# Mutating an antibody against MbtB

An arginine stands among glutamate, leucine and methionine side chains on a helix of phenyloxazoline synthase MbtB, from Actinomycetes. This mix of charged and nonpolar groups, together with a neighboring leucine-rich patch, is the site for a designed antibody Fv. The structures here are computed, so read every change in binding as a prediction rather than a measurement.

Target sequence: MDKSPNPTEQDLRETLAPLLGIDPAEIDPDANLVVLGLSSLEIMRLISRWRKSGVPAQFDALVAAPTLNGWIAHFAAVTGAPAVESGTGR

Starting antibody: VH: QVQLVQSGAEVKKPGASVKVSCKGSGYTFTSNAIHWVRQAPGQRLEWIGEIRPLRGLTKYNQKFKGRVTLTVDISASTAYMELSSLRSEDTAVYYCARVEALGALGIWGQGTLVTVSS VL: DVVMTQSPLSLPVTPGEPASISCRSSQSLYLFDGLNFVNWYLQKPGQSPQLLIYGASNRFSGVPDRFSGSGSGTDFTLKISRVEAEDVGVYYCMQAYEEPYTFGQGTKVEIK

The two are predicted to dock like this:
């Protein structure tokens, strides 16, 4: 009850960095993750993980706005939580 | 027509290296990942690794312990697999394959026989 | 590593009869929305493998409708409703759920 099931920006950075082969801190929160090299298969695997943790992420929404900020907004929309941008917490 | 064409058969001695090429045609080369898969005589297919040509991102089967290197030359629409420190158990047909949906390998090269013998 | 276990390993068939090949994984390959990361290939004698079924149940382009796939989680089946002479070869299941991606041992289908 204390915490949203939604990944934070830092959670996303740590998850995506090994998939993209770059440092977590170097992912621009508005960069297109697909252009950076994230595959549809990887996105589908992430959706499966997030759904198991209570975030009903949707593939078409994630690929329509394929950025850290776009995904954070999508998670908030699908869980009814306020959007939380943790990029400034760096 | 989408096609992957591989380099010809190789005969190598133990301890040598081999580099197999895989040229794609009939599609935008950077739009799909390329997987490498091998098949030793009478054995099951074995995944070696994946390269995504746009940024050269790679993933490897840890079994090969850093002996394999996957690269691309985008301007030549060609992927390469280099396997070093060859052993007799590396004798196999090596395939490149283009990834489709759900990790499926829809387009395969014709295969390259690599024979390692003393 | 995910272990993929096929049965039978050898399947003699009479043309015109059905055939069924089982593939079992050591862990669930279920993703979401009915999707499973299991793919089926046929390797005809002397040829490269060719994709038949992806996502456990979807026929790849150009694959005849006598081929079908089913199953979810850990148990998957490939069926050939009426085997033809051109269907001989070795059939492999493959998981694309977790690296390293792994194949079954193969099922050799041959005319008896």

Residues are numbered sequentially along each chain, not by an antibody scheme. Each round mutates the template, the best design so far.

## Light-chain F37L

What happens when light-chain Phe37, in CDR-L1, becomes leucine?

Predicted binding is much stronger, and F37L enters the template. Both side chains rest against target Leu41. With the partner unchanged, a plausible inference is that the smaller leucine fits this nonpolar spot more comfortably than a rigid ring.

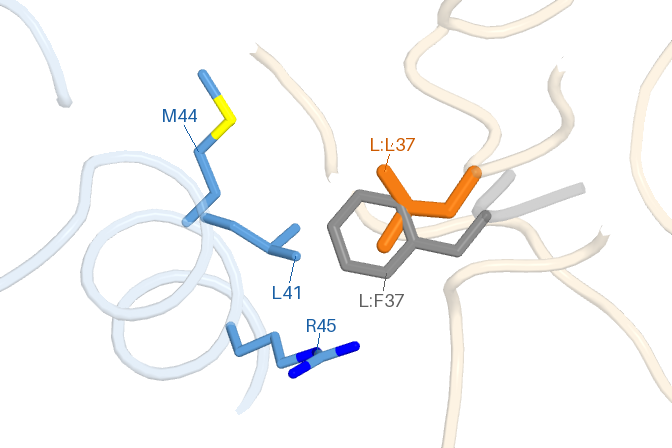
Light-chain F37L near target Leu41, Met44 and Arg45, with the old side chain gray, the new one orange and target residues blue. These views use one predicted model apiece and draw its polar contacts as dashes; some don't hold up in repeat predictions, and the text doesn't count them.

## Light-chain Y97E

How does glutamate fare in place of light-chain Tyr97, in CDR-L3?

It is predicted to impair binding severely, so tyrosine stays. The backbone at this position hydrogen-bonds to target Arg45 with either side chain, leaving the loss unexplained by the contacts. Evidently, an acid near an arginine guarantees no benefit.

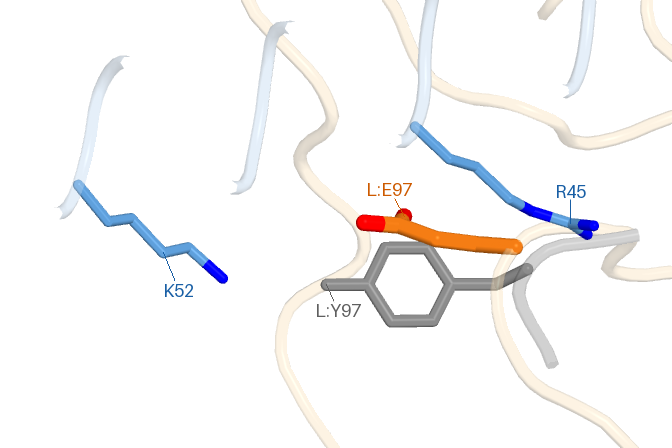
Light-chain Y97E with target Arg45 and Lys52.

## Light-chain L35G + E98M

What follows from pairing glycine at light-chain Leu35 with methionine at light-chain Glu98?

Predicted binding is reduced, and neither mutation is kept. Leu35, in CDR-L1, lies against target Met44, whereas glycine makes no lasting contact. Position 98, in CDR-L3, only grazes target Arg45 either way. Lost nonpolar packing is a possible cause, though the two effects cannot be separated.

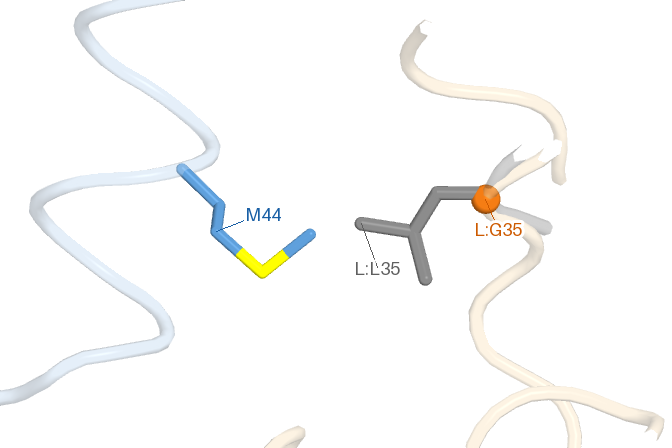
Light-chain L35G beside target Met44.

## Light-chain L31A

What does shortening light-chain Leu31 to alanine do?

Predicted binding is far weaker, and the template stands. This CDR-L1 leucine nestles against target Met44 and Ser48, while alanine scarcely reaches the serine. The missing bulk probably outweighs gains elsewhere, including a salt bridge from heavy-chain Lys59 to target Glu42.

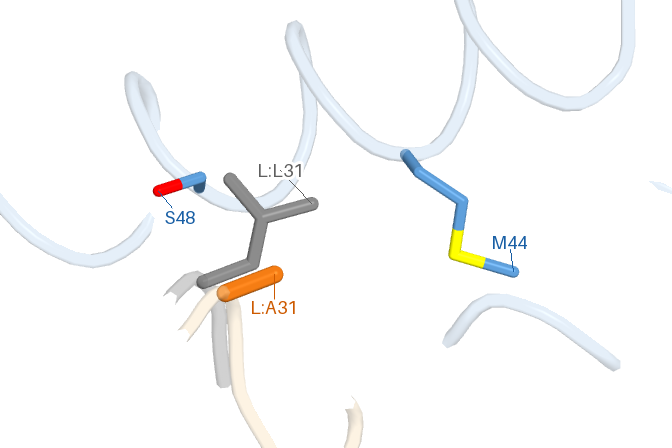
Light-chain L31A with target Met44 and Ser48.

## Heavy-chain R55L

How does the design respond to leucine at heavy-chain Arg55, in CDR-H2?

The mutation is predicted to diminish binding sharply and is dropped. Arginine hydrogen-bonds to the backbone of target Leu20 and Leu36 and leans on target Ile22. Leucine touches target Leu36, but its side chain cannot donate hydrogen bonds, which likely accounts for much of the loss.

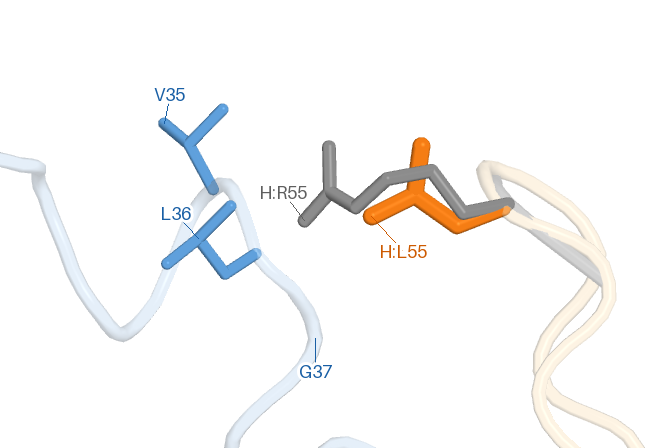
Heavy-chain R55L near target Val35, Leu36 and Gly37, with the old binder superimposed on the new pose.

## Heavy-chain R55D

What if the same arginine becomes aspartate?

Predicted binding is weaker, so Arg55 remains. The short, acidic side chain only brushes target Leu20 and Leu36, without the hydrogen bonds. Nearby, heavy-chain Arg52 gains a hydrogen bond to the backbone of target Leu20 but loses its salt bridge to target Glu42. Both replacements suggest that position 55 needs a long hydrogen-bond donor.

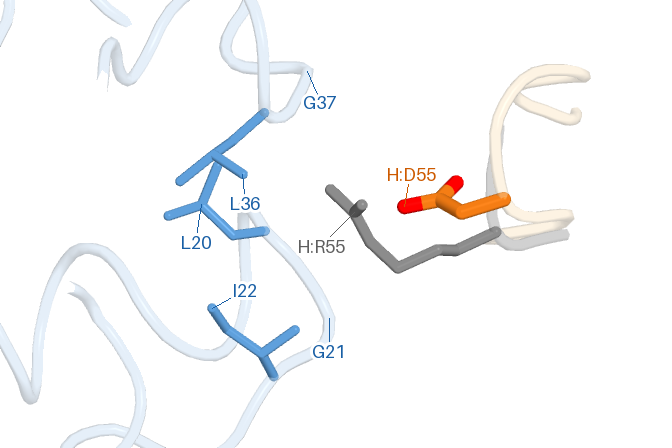
Heavy-chain R55D with target Leu20, Ile22 and Leu36.

## Heavy-chain L57N + light-chain E98Y

What comes of asparagine at heavy-chain Leu57 together with tyrosine at light-chain Glu98?

The pair is predicted to impair binding and is set aside. In CDR-H2, Leu57 sits against target Leu20 and Gly21. Asparagine keeps the glycine contact but trades the other for a hydrogen bond to the backbone of target Leu19. Light-chain position 98 loses its faint contact with target Arg45. The new polar bond may not repay the lost packing, but either mutation could be responsible.

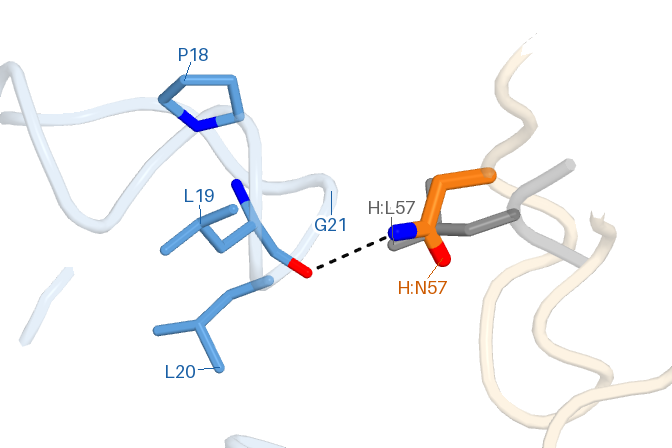
Heavy-chain L57N alongside target Leu19, Leu20 and Gly21.

## Heavy-chain R52L + light-chain Y101W

How do leucine at heavy-chain Arg52 and tryptophan at light-chain Tyr101 perform together?

Predicted binding is reduced, leaving the template as it is. Arg52, in CDR-H2, hydrogen-bonds to the backbone of target Leu19 and Gly37 and forms a salt bridge with target Glu42; leucine merely rests on that glycine. In CDR-L3, tryptophan exchanges tyrosine's hydrogen bond to target Arg45 for packing against target Leu41. Both mutations give up polar bonds, so both may contribute.

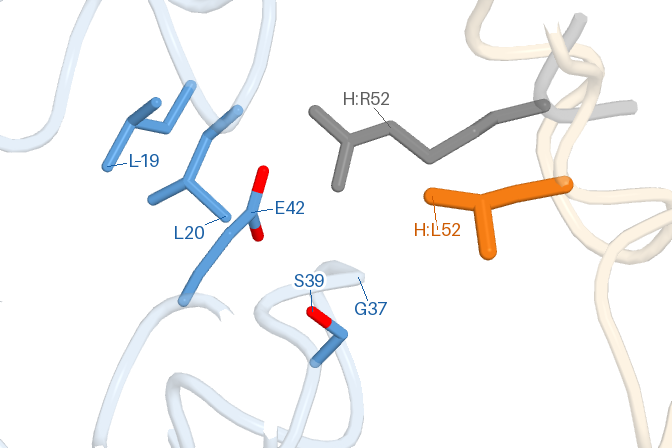
Heavy-chain R52L with target Leu19, Gly37 and Glu42.

## Light-chain Y97A

What is the effect of trimming light-chain Tyr97 to alanine?

It is predicted to diminish binding and is not retained. The backbone hydrogen bond to target Arg45 disappears, although light-chain Glu99 gains a salt bridge to that arginine. Taken with Y97E, this hints that the tyrosine side chain itself matters, perhaps by supporting the loop.

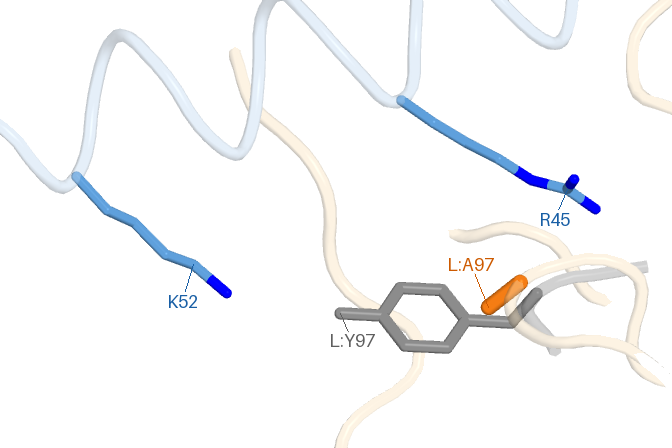
Light-chain Y97A near target Arg45 and Lys52.

## Heavy-chain R52K

How does lysine compare with heavy-chain Arg52?

Predicted binding is improved, and R52K joins F37L in the template. Lysine preserves the hydrogen bonds to the backbone of target Leu19 and Gly37 and the salt bridge to target Glu42, which now also pairs with heavy-chain Lys59. That extra bridge appears in several rejected variants too, so it is an incomplete explanation. Lysine's compact charged tip may simply fit better.

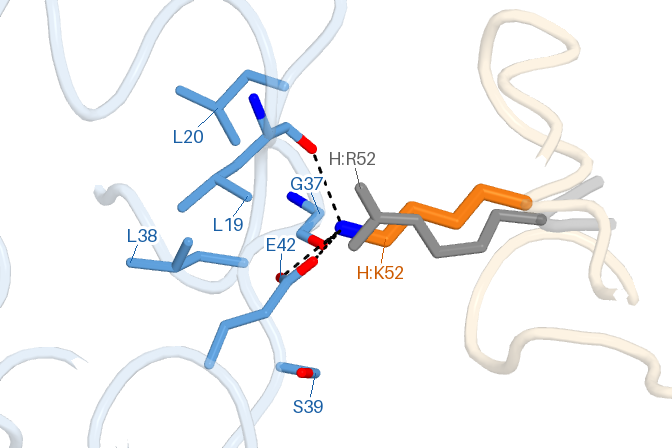
Heavy-chain R52K among target Leu19, Gly37 and Glu42.

## Light-chain D33E + Y101E

What happens with glutamate at both light-chain Asp33 and Tyr101?

Predicted binding is weaker, and both mutations are discarded. Position 33, in CDR-L1, keeps its salt bridge to target Arg51. Position 101 loses its hydrogen bond to target Arg45 and hardly meets it, despite the complementary charge. That loss may matter, but so may the longer acid at position 33.

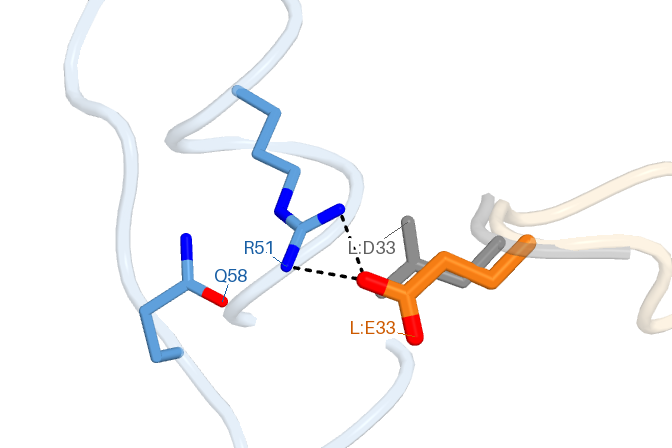
Light-chain D33E with target Arg51 and Gln58.

## Light-chain D33W + E98D

Where does tryptophan at light-chain Asp33, combined with aspartate at light-chain Glu98, lead?

Predicted binding is greatly reduced, so the template holds. Tryptophan lies against target Arg51 and Gln58 but cannot form the salt bridge. Position 98 remains at the fringe of target Arg45, and light-chain Tyr101 loses its hydrogen bond to that residue. The missing charge pair is a likely contributor, though this round does not isolate it.

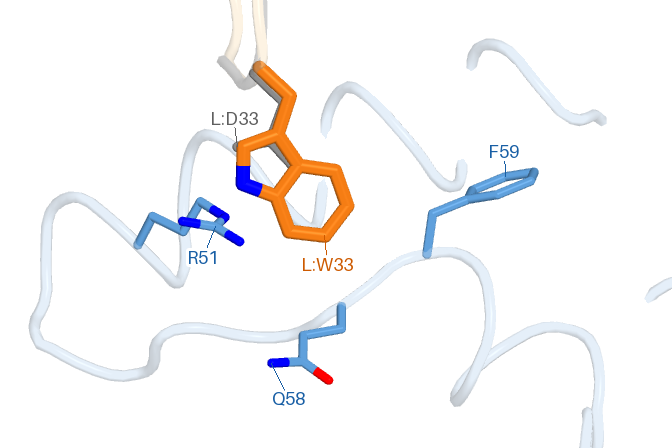
Light-chain D33W beside target Arg51, Gln58 and Phe59.

## Heavy-chain A101Y

What does tyrosine do at heavy-chain Ala101, in CDR-H3?

Predicted binding is essentially unchanged, and the template keeps alanine. The ring settles against target Ser40, which alanine only skims. Added contact with this small polar residue appears to be worth little.

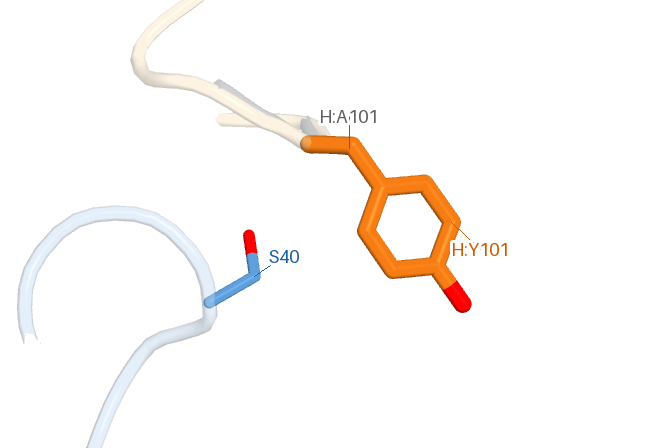
Heavy-chain A101Y next to target Ser40.

## Light-chain L35I

How does light-chain Leu35 compare with its isomer, isoleucine?

Predicted binding stays about level, and leucine is retained. Both press against target Met44, suggesting that this nonpolar contact tolerates either branching pattern.

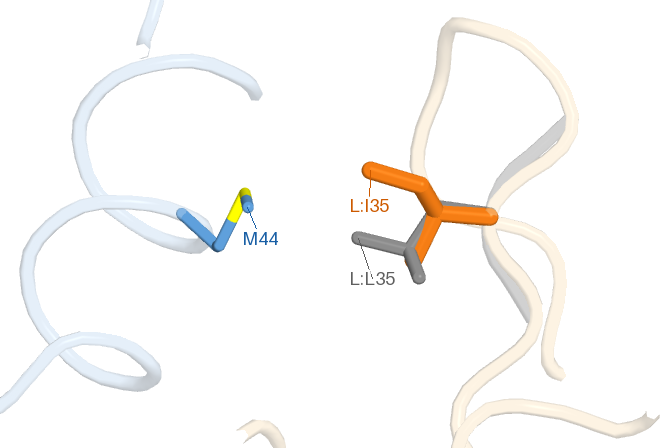
Light-chain L35I with target Met44.

## Light-chain D33F

What if light-chain Asp33 alone becomes phenylalanine?

This is predicted to impair binding, so aspartate stays. The ring lies along target Arg51, replacing the salt bridge. As a single mutation, it is more direct evidence than the tryptophan round that this arginine favors an acidic partner over an aromatic one.

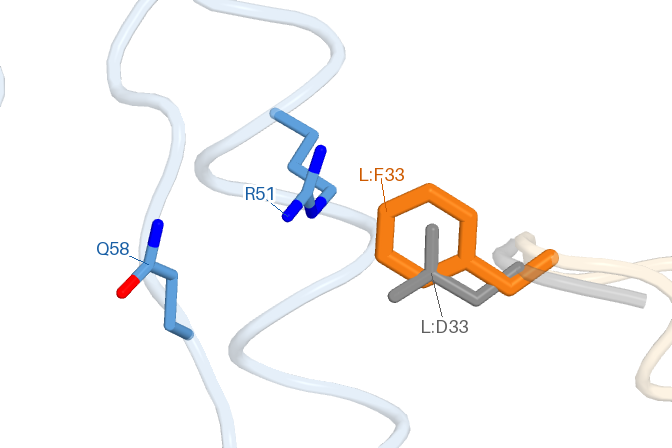
Light-chain D33F near target Arg51 and Gln58.

## Light-chain L37E

How does glutamate fare at light-chain Leu37?

Predicted binding is weaker, and leucine remains. Glutamate leaves target Leu41 to touch and hydrogen-bond with target Ser40, and the antibody shifts. Heavy-chain Asn32 and Ala33 now reach target Val35, but heavy-chain Lys52 loses its salt bridge and its hydrogen bonds to the target backbone. A charge at this nonpolar spot seems to unsettle distant contacts as well.

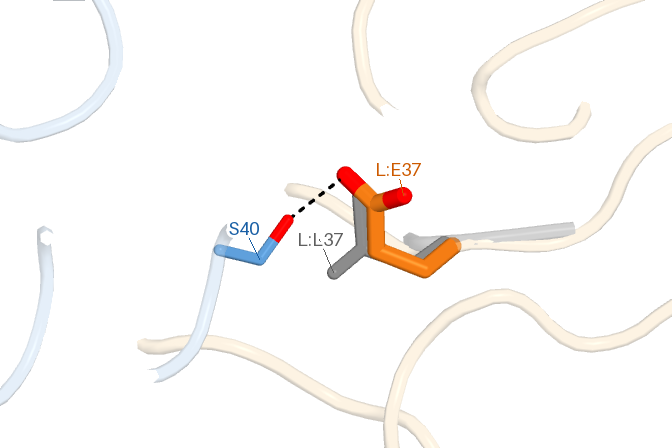
Light-chain L37E beside target Ser40, with the old binder superimposed on the new pose.

## Heavy-chain R55W + light-chain F32Q

What results from tryptophan at heavy-chain Arg55 plus glutamine at light-chain Phe32?

Together they are predicted to diminish binding, and neither is adopted. Tryptophan still meets target Ile22 but loses arginine's hydrogen bonds. In CDR-L1, glutamine retains packing with target Met44, Ile47 and Ser48, adds hydrogen bonds to that helix's backbone and loses contact with target Arg51. The result agrees with the other Arg55 replacements, but glutamine's share is unknown.

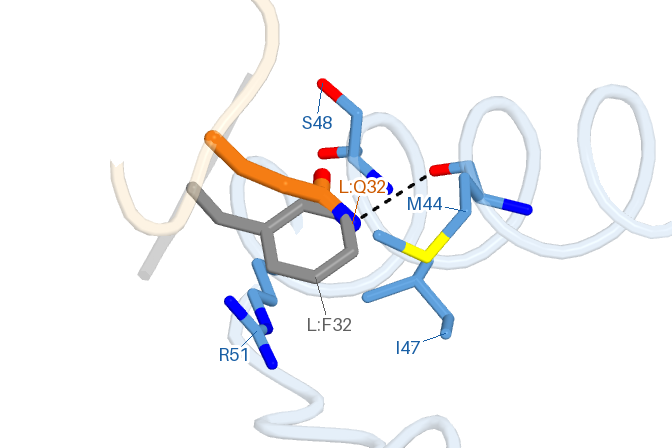
Light-chain F32Q with target Met44, Ile47, Ser48 and Arg51.

## Heavy-chain A101I + light-chain F32V

What about isoleucine at heavy-chain Ala101 with valine at light-chain Phe32?

The pair is predicted to boost binding, and both enter the template. Isoleucine, like alanine, only skims target Ser40. Valine keeps target Ile47, Ser48 and Arg51 but releases Met44.

Meanwhile, light-chain Leu31 gains packing on target Arg45 and a backbone hydrogen bond to target Ser48, and heavy-chain Leu102 reaches target Ser40. Heavy-chain Lys59 loses both its salt bridge and its proximity to the like-charged target Arg45, and light-chain Tyr101 loses its hydrogen bond. Closer seating against the helix may explain the gain, but neither mutation can be credited alone.

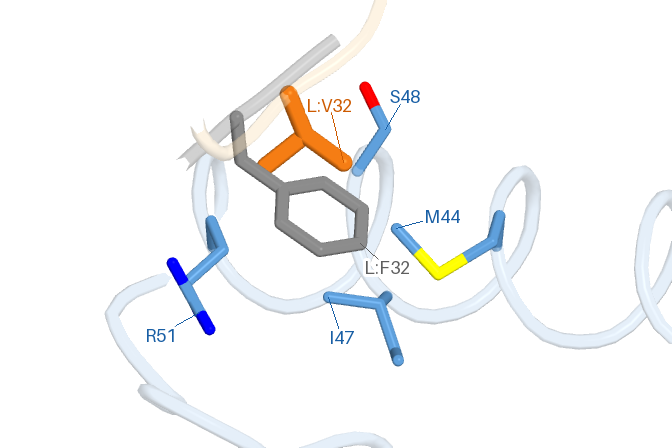
Light-chain F32V with target Met44, Ile47, Ser48 and Arg51.

## The resulting design

The best design overall carries heavy-chain R52K + A101I and light-chain F32V + F37L. Its predicted binding is much stronger than the starting antibody's, and its interface is modeled with confidence.

Final antibody: VH: QVQLVQSGAEVKKPGASVKVSCKGSGYTFTSNAIHWVRQAPGQRLEWIGEIKPLRGLTKYNQKFKGRVTLTVDISASTAYMELSSLRSEDTAVYYCARVEILGALGIWGQGTLVTVSS VL: DVVMTQSPLSLPVTPGEPASISCRSSQSLYLVDGLNLVNWYLQKPGQSPQLLIYGASNRFSGVPDRFSGSGSGTDFTLKISRVEAEDVGVYYCMQAYEEPYTFGQGTKVEIK

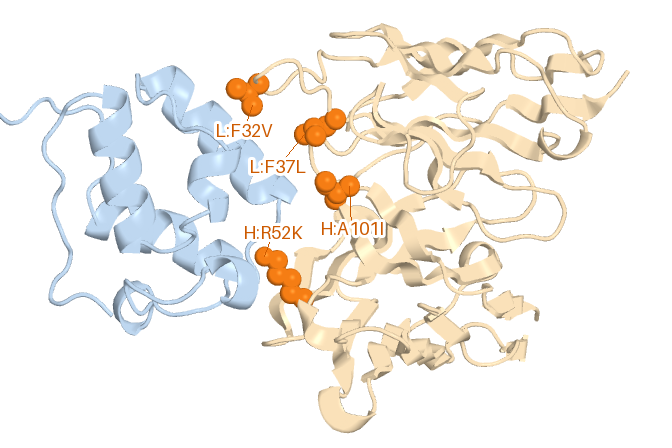
The whole final complex, with the target pale blue, the binder pale orange and side chains that differ from the start as orange spheres.

## What this target wants from a binder

In the heavy chain, the predictions favor long, positively charged hydrogen-bond donors: Lys52 for target Glu42 and nearby backbone, and Arg55 for the backbone of target Leu20 and Leu36. Heavy-chain Leu54, Leu57 and Leu102 supply packing, though none is tested alone.

In the light chain, they favor aliphatic side chains along the target helix: Leu31, Leu37, leucine or isoleucine at position 35, and Val32 when paired with heavy-chain Ile101. Light-chain Asp33 provides the acid for target Arg51. The backbones of light-chain Ala96 and Tyr97 hold target Arg45, with tyrosine preferred over alanine or glutamate at position 97.

The predictions argue against replacing heavy-chain Arg55, cutting light-chain Leu31 to alanine, putting an aromatic ring at light-chain position 33, or using phenylalanine or glutamate at light-chain position 37. Added bulk or a new hydrogen bond is not enough by itself, so weigh each new contact against the ones it displaces.